Tuning an antibody against a Parabacteroides johnsonii DUF4248 protein

The surface this antibody Fv covers on the DUF4248 domain-containing protein of Parabacteroides johnsonii takes in an N-terminal strand, an aromatic helical patch and the C-terminal tail.

Target: MQEATFRIRPYSKRELASLYFPETPTIDSTVSNLRLWIKRNGEVSEKLRETGYRTHSKIFTLRQVRILVEIFGEP

Starting binder: VH: EVQLVESGGGLVQPGGSLRLSCAASGFTLYNKTIHWVRQAPGKGLEWVAYIKQIVGSTSYADSVKGRFTISADTSKNTAYLQMNSLRAEDTAVYYCARESRKYIPEELVYILIGFAYWGQGTLVTVSS VL: DIQMTQSPSSLSASVGDRVTITCRASQSISNFLAWYQQKPGKAPKLLIYSASSLQSGVPSRFSGSRSGTDFTLTISSLQPEDFATYYCQQVYGLPWTFGQGTKVEIK

Predicted structure:
């Protein structure tokens, strides 16, 4: 389900992935999809890395959410 | 100026296929959500599908699932609707529309406002 | 799916009339409702978003309101260019469903 509002705040990776991929049947698949899209986008990967993000991180900080929204657009 | 232009409509027999195009200008389609909405002659509006290309996110109405495929080509700034196994009830004007949001900086929030930008539509007629 | 029930299906009115169109949601959708105007042969045009907020470039004679799951579009003084079909749309949950439309005709 695509959200009618989207607030810029910290999110768990699971929560944010579910917002970007509302039609994916399982939460593990949605997290895998988001991880793949970050990996494929070099600009996103580099900007997130500069903030201390790691692939196994479970939380996106507010700054990291802003980076994702800047490049991917809001969910 | 934001513009959307549909093309590819025409007459097709039941069971046939047709591909519609939605050419976008004045914005980059890649990180925006593009929808298809159809309107049967003399009838109301029906949501069909969306794509958000940058994350590969798609969704379809139950009435078209399995028969229609939405896609996009970022290099041409164009979205597509591949329509297979067409039926008489698919006869409609097909619009593409951009999902629109308003950002409220004081609240750090994006609010979905609906479709502020539409193409002029392309007619698909499915008739034997 | 969230059904949007729009009434009336058509109405006849004169220039200068106050026109009211209603739309009822089958469940709570908060204020996530849009109103569109559509003229023959044209795409819909967004008038109102978030139930009551006026889209840029839309005349102030258009207004929207909400009471629970009942939504109202009002045209305070109908103009010749307002003869069209009007649709509500919920944007709360996919699929984003539309009302059936209300045709406003010249009396």
């Amino acid at each position: 389900m695509q959200e009618a509002t989207f607030r810029i705040r910290p999110y768990s990776k699971r929560e944010l992935a579910s917002l970007y991929f509302p039609e994916t049947p399982t939460i593990d698949s949605t997290v895998s999809n988001l991880r793949l899209w970050i990996k494929r986008n070099g600009e996103v990967s580099e900007k997130l890395r500069e903030t201390g993000y790691r692939t196994h991180s479970k939380i996106f900080t507010l700054r990291q959410v802003r980076i994702l929204v800047e490049i991917f657009g809001e969910p | 100026e934001v513009q959307l232009v549909e093309s590819g409509g025409g007459l097709v027999q039941p069971g046939g296929s047709l591909r519609l195009s939605c050419a976008a200008s004045g914005f980059t389609l890649y990180n925006k959500t593009i929808h298809w909405v159809r309107q049967a002659p003399g009838k109301g509006l029906e949501w069909v599908a969306y794509i958000k290309q940058i994350v590969g996110s798609t969704s379809y109405a139950d009435s078209v699932k399995g028969r229609f495929t939405i896609s996009a080509d970022t290099s041409k700034n164009t979205a597509y609707l591949q329509m297979n196994s067409l039926r008489a009830e698919d006869t409609a004007v097909y619009y593409c529309a951009r999902e629109s949001r308003k950002y409220i900086p004081e609240e750090l929030v994006y609010i979905l406002i609906g479709f502020a930008y539409w193409g002029q539509g392309t007619l698909v007629t499915v008739s034997s | 799916d969230i059904q949007m029930t729009q009434s009336p299906s058509s109405l006849s009115a004169s220039v200068g009339d106050r026109v009211t169109i209603t739309c009822r949601a089958s469940q709570s959708i908060s204020n996530f409702l849009a109103w569109y105007q559509q003229k023959p042969g044209k795409a819909p045009k967004l008038l109102i978003y978030s139930a009551s907020s006026l889209q840029s470039g839309v005349p102030s004679r258009f207004s929207g309101s909400r009471s629970g799951t009942d939504f109202t579009l009002t045209i305070s003084s109908l103009q010749p260019e307002d003869f069209a079909t009007y649709y509500c749309q919920q944007v709360y949950g996919l699929p984003w469903t539309f009302g059936q439309g209300t045709k406003v005709e010249i009396k």

All structures and outcomes here are computed, and none is measured in a laboratory. Numbering is sequential along each chain. Binder residues are marked heavy or light, and unmarked residues are the target's.

At the start, heavy CDR3 runs along the target from Ala4 to Ile8, while heavy CDR2 meets Tyr20, Phe21, Trp37 and Phe72. Each mutant is built on and compared with the template, the best design so far, and its substitutions carry forward only if it replaces that template.

1. Does heavy Val55Ala/Glu107Arg favour binding or disfavour it? Prediction: Disfavours it. Heavy Val55 nestles against Tyr20, Phe21 and Phe72, its backbone hydrogen-bonded to Trp37, whereas alanine only grazes Tyr20 and Phe21. Heavy Arg107 loses the backbone bond to Arg7 and brings like charges close. Either change could be responsible.

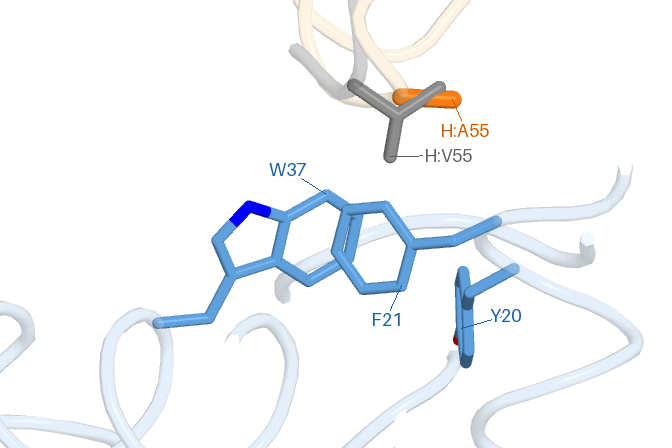
Heavy Val55Ala near Tyr20, Phe21 and Trp37, template overlaid on the mutant's pose, with the old side chain grey, the new orange and target residues blue. Only one of the repeated predictions is pictured each time, with dashes for its possible hydrogen bonds; some don't hold up in repeat predictions, and the text doesn't count them.

2. Would you say heavy Ile54Ala with light Tyr92Ala pushes affinity up or down? Prediction: Up, and this becomes the template. Heavy Ala54 gives up Ile71 but still rests on Phe72, while light position 92 only brushes Gln2 before and after. A smaller residue may seat heavy CDR2 more comfortably, but the contacts show no clear cause.

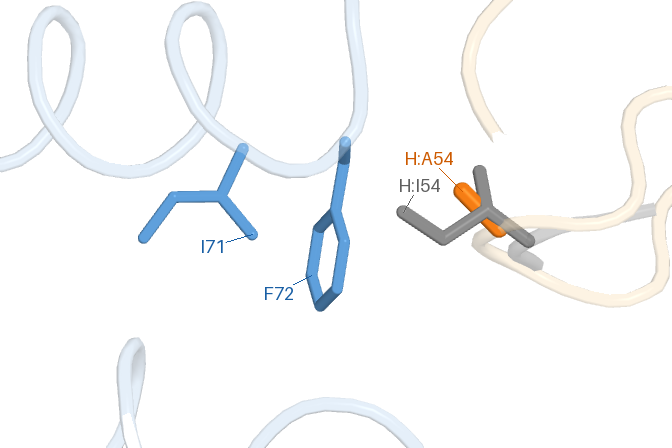
Heavy Ile54Ala beside Ile71 and Phe72.

3. How does heavy Asn31Thr/Lys52Glu compare with the template? Prediction: It probably underperforms by a wide margin. In the template, heavy Asn31 lies against Phe72, and heavy Lys52 hydrogen-bonds to the backbone of Phe72 and Glu74. The mutant cannot be placed reliably. Plausibly, glutamate fails to replace those bonds and is repelled by the acidic tail.

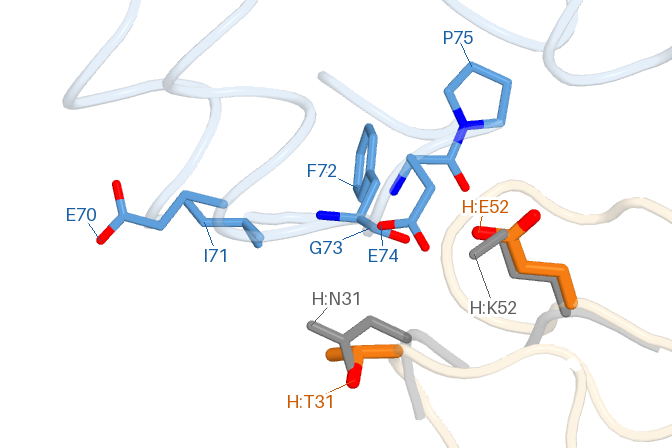
Heavy Asn31Thr/Lys52Glu overlaid on the template's pose, beside Glu70 through Pro75.

4. Does heavy Gly56Asp with light Val91Asp weaken or strengthen binding? Prediction: Weakens it. Heavy Asp56 presses on Trp37, which glycine hardly reaches, and light position 91 stays at the fringe of Ala4. Neighbouring residues gain packing, so the cost may lie in drawing charged groups out of water without partners.

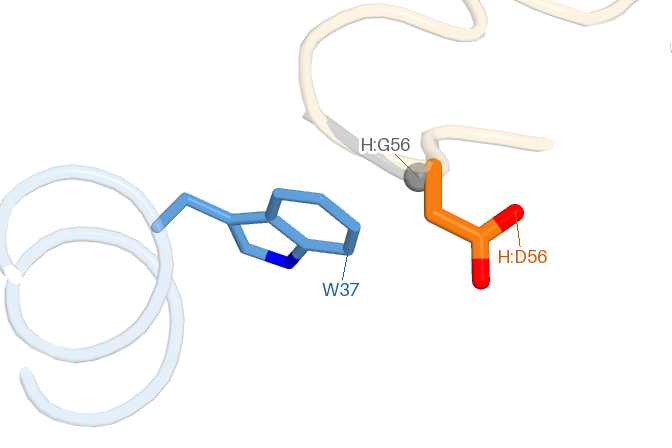
Heavy Gly56Asp next to Trp37.

5. Would heavy Tyr30Arg/Ile111Tyr make binding worse or better? Prediction: Neither, so the template stays. Arginine drops the hydrogen bond from heavy Tyr30 to Asn41, while heavy Tyr111 settles on Thr5, which isoleucine only skims. The loss and gain may cancel, or both may be minor.

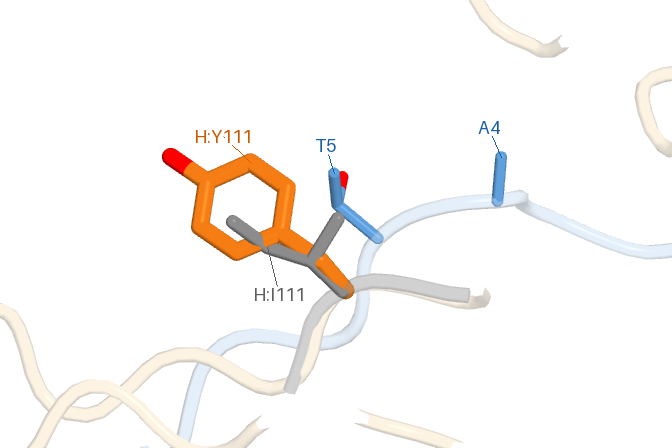
Heavy Ile111Tyr beside Ala4 and Thr5.

6. Is light Phe32Ala/Ala92Tyr expected to keep, gain or lose binding? Prediction: Likely to keep it, and the template is unchanged. Light Ala32 gives up the ring's packing against Ala4 and Thr5, and the restored light Tyr92 only brushes Met1, Gln2 and Glu3. That packing seems dispensable here, unless the tyrosine compensates.

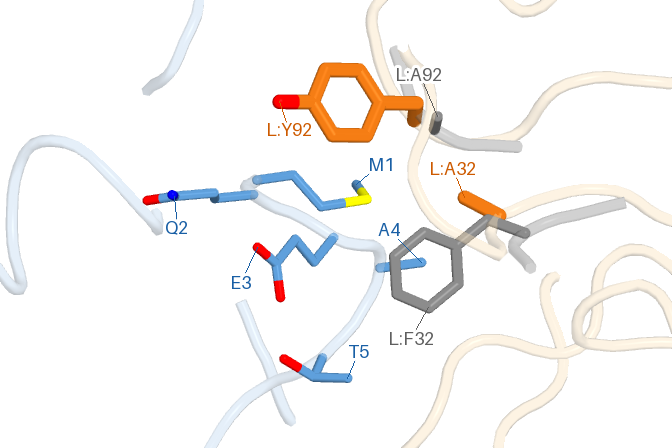
Light Phe32Ala/Ala92Tyr alongside Met1 through Thr5.

7. Does heavy Asn31Thr/Gln53Trp/Ala54Phe/Val55Tyr favour or disfavour binding? Prediction: Disfavours it. Heavy Thr31 keeps Phe72, but heavy Trp53 finds no lasting partner, heavy Phe54 moves from Phe72 to Trp37, and heavy Tyr55 retains only Phe21 of valine's contacts. Heavy Lys52 also loses its bond to Glu74. Together, the rings may be too bulky for this patch.

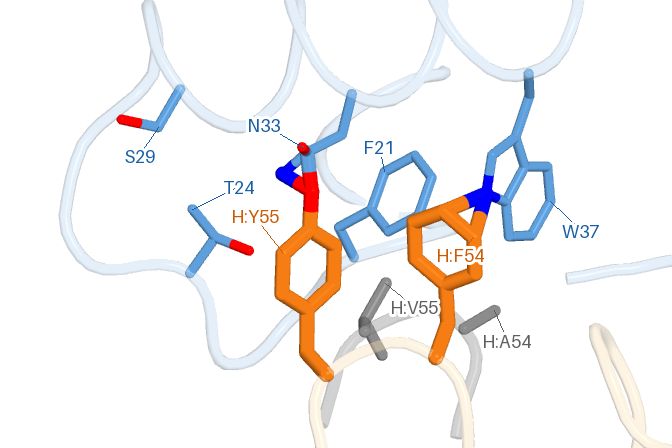
Heavy Ala54Phe/Val55Tyr near Phe21, Asn33 and Trp37, template overlaid on the mutant's pose.

8. Do you expect heavy Thr33Tyr/Arg101Asn/Tyr110Phe with light Phe32Trp to push affinity up or down? Prediction: Up, giving a new template. Where threonine has no steady partner, heavy Tyr33 lies against Met1 and Pro75 and hydrogen-bonds to Gln2. Heavy Asn101 trades a salt bridge with Glu74 for a hydrogen bond and, like heavy Phe110, reaches Met1, whose backbone now bonds to heavy Glu99. Light Trp32 keeps Ala4 and Thr5. Holding both ends of the target probably helps, though no single substitution can take the credit.

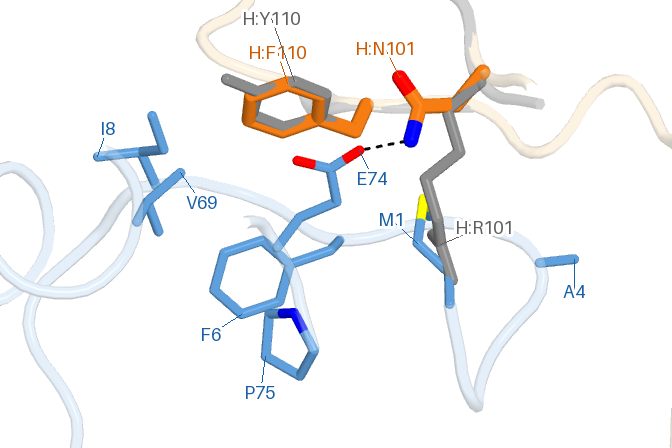
Heavy Arg101Asn/Tyr110Phe among Met1, Phe6, Ile8, Val69, Glu74 and Pro75.

9. How does heavy Phe110Tyr with light Leu94Lys fare against the template? Prediction: It probably matches it, and is not kept. Heavy Tyr110 exchanges packing against Met1 for Phe6 while retaining Ile8, Val69 and Glu74, which suggests either ring fits. Light Lys94 loses leucine's faint touch on Gln2 and finds no stable partner.

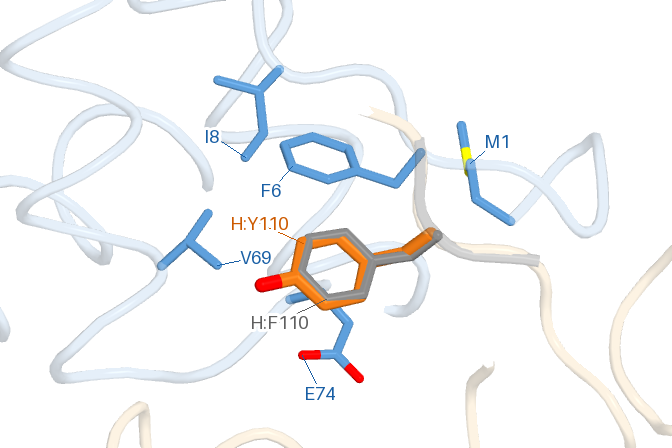
Heavy Phe110Tyr among Met1, Phe6, Ile8, Val69 and Glu74.

10. Does heavy Tyr103Met/Phe110Gln weaken or strengthen binding? Prediction: Weakens it greatly. Both template rings lean on Ile8, and heavy Phe110 also covers Met1, Val69 and Glu74. No dependable pose emerges for the mutant, but polar glutamine seems a poor substitute on this largely hydrophobic surface, and losing the tyrosine may add to the cost.

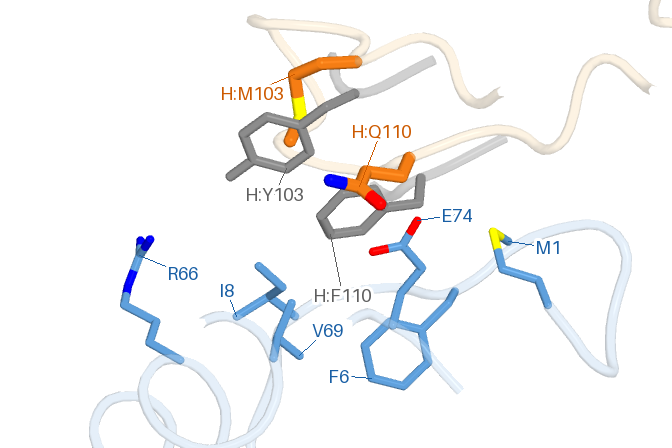
Heavy Tyr103Met/Phe110Gln overlaid on the template's pose, near Met1, Phe6, Ile8 and Val69.

11. Would heavy Leu112Met with light Leu94Lys make binding worse or better? Prediction: Better, and both enter the template. Heavy Met112 preserves leucine's packing and backbone bond with Ala4, while light Lys94 forms a salt bridge with Glu23. The same lysine makes no bridge in mutant 9, so any benefit from it appears to depend on its surroundings.

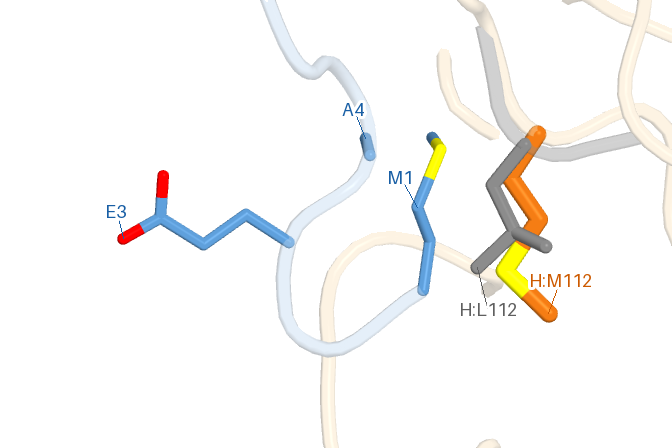
Heavy Leu112Met beside Met1, Glu3 and Ala4.

12. Should heavy Leu108Phe with light Trp32Ser keep, gain or lose binding? Prediction: Likely to lose a great deal. Heavy Phe108 retains the backbone bond to Ile8. Light Ser32 replaces packing against Ala4 and Thr5 with a hydrogen bond to the Ala4 backbone. Heavy Tyr33 and heavy Tyr50 lose their bonds to Gln2, and heavy Glu99 its bond to Met1, so a loosened N-terminus may explain the drop.

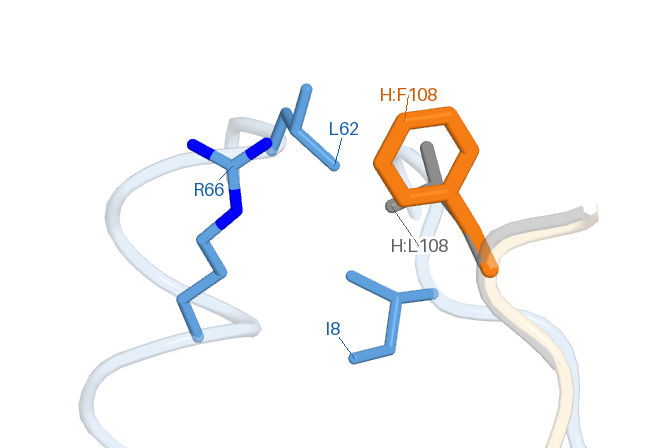
Heavy Leu108Phe near Ile8, Leu62 and Arg66.

13. Is binding favoured or disfavoured by heavy Tyr30Phe/Tyr33Gln/Tyr50Arg/Gly56Phe? Prediction: Strongly disfavoured. Heavy Phe30 lacks the hydroxyl to bond with Asn41, and neither heavy Gln33 nor heavy Arg50 holds Gln2. The glutamine bonds instead to the backbone of Glu74 and Pro75, and heavy Phe56 leans on Trp37, but these apparently cannot make up for the tyrosines.

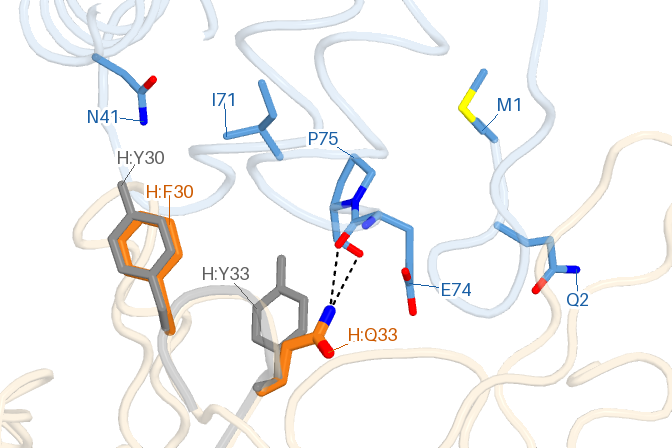
Heavy Tyr30Phe/Tyr33Gln with Gln2, Asn41, Ile71, Glu74 and Pro75.

14. In your view, does heavy Leu108Ala with light Gly93Pro move affinity up or down? Prediction: Down. Heavy Ala108 keeps the backbone bond to Ile8, and light Pro93 presses on Gln2, which glycine only grazes. The heavy chain's hydrogen bonds to Gln2 and Met1 disappear. Proline may displace the N-terminus, though the missing leucine could also matter.

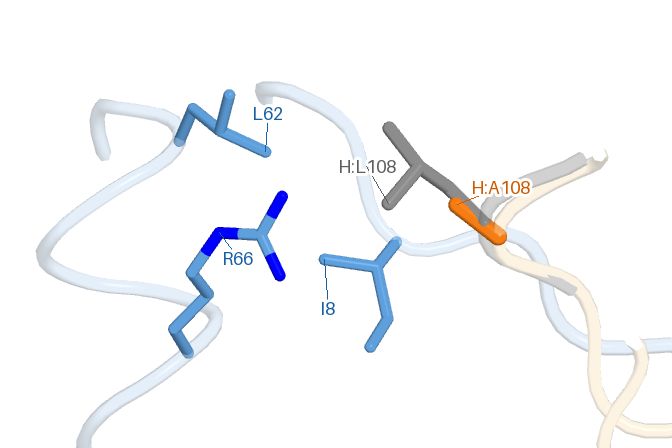
Heavy Leu108Ala near Ile8, Leu62 and Arg66.

15. How does heavy Ala54Leu/Asn101Glu/Glu107Asn/Val109Tyr measure up to the template? Prediction: It probably falls far short. In the template these positions engage Phe72, Met1, Glu74 and Arg7, but the mutant's placement is too uncertain to read. Repulsion between heavy Glu101 and Glu74 is one possible cause, and crowding by the leucine or tyrosine another.

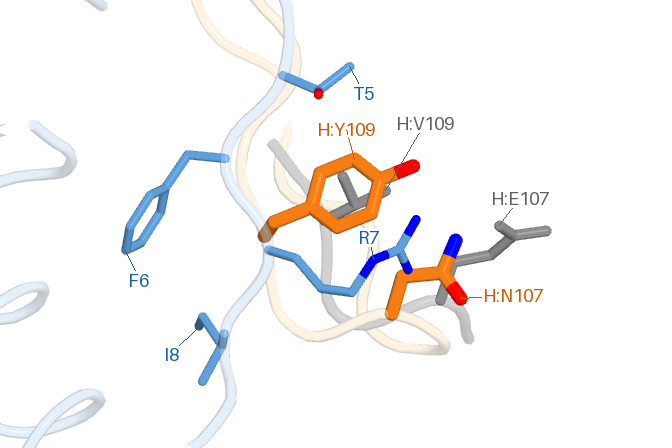
Heavy Glu107Asn/Val109Tyr overlaid on the template's pose, along Thr5 through Ile8.

16. Is binding weakened or strengthened by heavy Tyr50Asp/Ala54Gly/Thr58Ser/Leu108Tyr? Prediction: Sharply weakened. Heavy Asp50 loses Gln2, heavy Gly54 loses Phe72, heavy Ser58 loses a faint touch on Glu23, and heavy Tyr108 lacks the backbone bond to Ile8. The binder shifts and sheds other contacts, perhaps because several anchors give way at once.

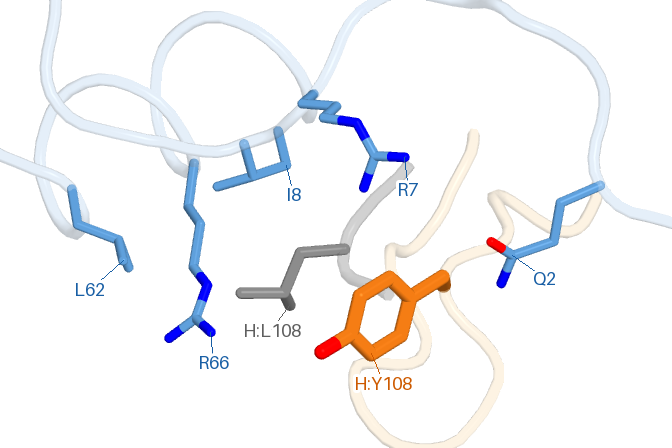
Heavy Leu108Tyr with Gln2, Arg7, Ile8, Leu62 and Arg66.

17. Would heavy Tyr50Ala/Val109Ala make a worse binder or a better one? Prediction: Far worse. Heavy Ala50 loses the bond to Gln2, and heavy Ala109 only skims the strand where valine rests on Arg7. Heavy Tyr33 also lets go of Gln2 and Pro75, suggesting that the removed side chains help organise the interface beyond their own contacts.

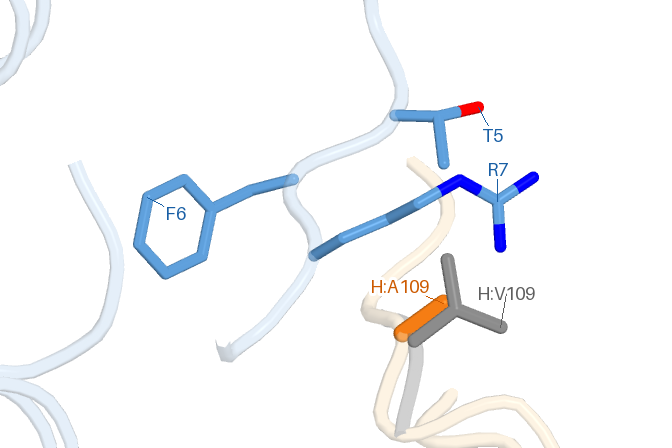
Heavy Val109Ala beside Thr5, Phe6 and Arg7.

The best design overall is mutant 11, predicted to bind far better than the starting antibody, with a confidently modelled interface. It carries heavy Thr33Tyr/Ile54Ala/Arg101Asn/Tyr110Phe/Leu112Met and light Phe32Trp/Tyr92Ala/Leu94Lys.

Final binder: VH: EVQLVESGGGLVQPGGSLRLSCAASGFTLYNKYIHWVRQAPGKGLEWVAYIKQAVGSTSYADSVKGRFTISADTSKNTAYLQMNSLRAEDTAVYYCARESNKYIPEELVFIMIGFAYWGQGTLVTVSS VL: DIQMTQSPSSLSASVGDRVTITCRASQSISNWLAWYQQKPGKAPKLLIYSASSLQSGVPSRFSGSRSGTDFTLTISSLQPEDFATYYCQQVAGKPWTFGQGTKVEIK

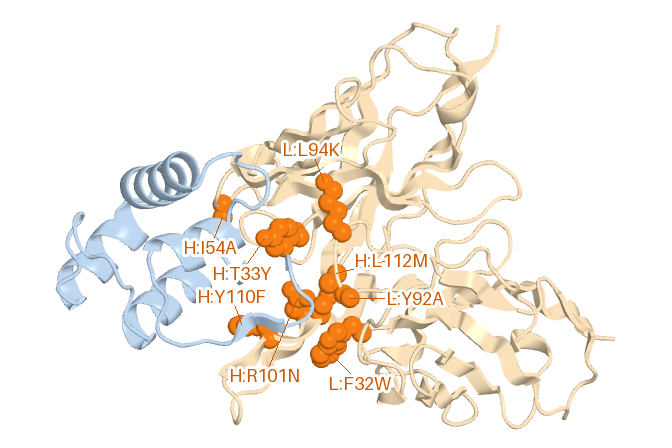
The whole final complex, target pale blue and binder pale orange, with side chains that differ from the start as orange spheres.

What does this target want from a binder? Since every mutant combines substitutions, each preference is an inference. Along the strand, the predictions favour backbone pairing of heavy positions 108, 110 and 112 with Ile8, Phe6 and Ala4. The favoured side chains are leucine at heavy 108, valine at heavy 109, phenylalanine or tyrosine at heavy 110, and a flexible hydrophobic residue such as methionine at heavy 112, with heavy Tyr103 covering Ile8.

At the aromatic patch, they favour compact heavy Ala54, heavy Val55 and heavy Gly56, with heavy Lys52 donating hydrogen bonds to the target backbone nearby. At the target's ends, they favour heavy Tyr33 and heavy Tyr50 holding Gln2, and neutral, polar heavy Asn101 between Met1 and Glu74. Light Trp32 covers Ala4 and Thr5, and light Lys94 can pair with Glu23.

The predictions disfavour new acidic residues facing Glu74 or Trp37, bulky rings at the tip of heavy CDR2, trimming the valines at heavy 55 and heavy 109, replacing the rings over Ile8, and changes that break the hydrogen bonds to Gln2.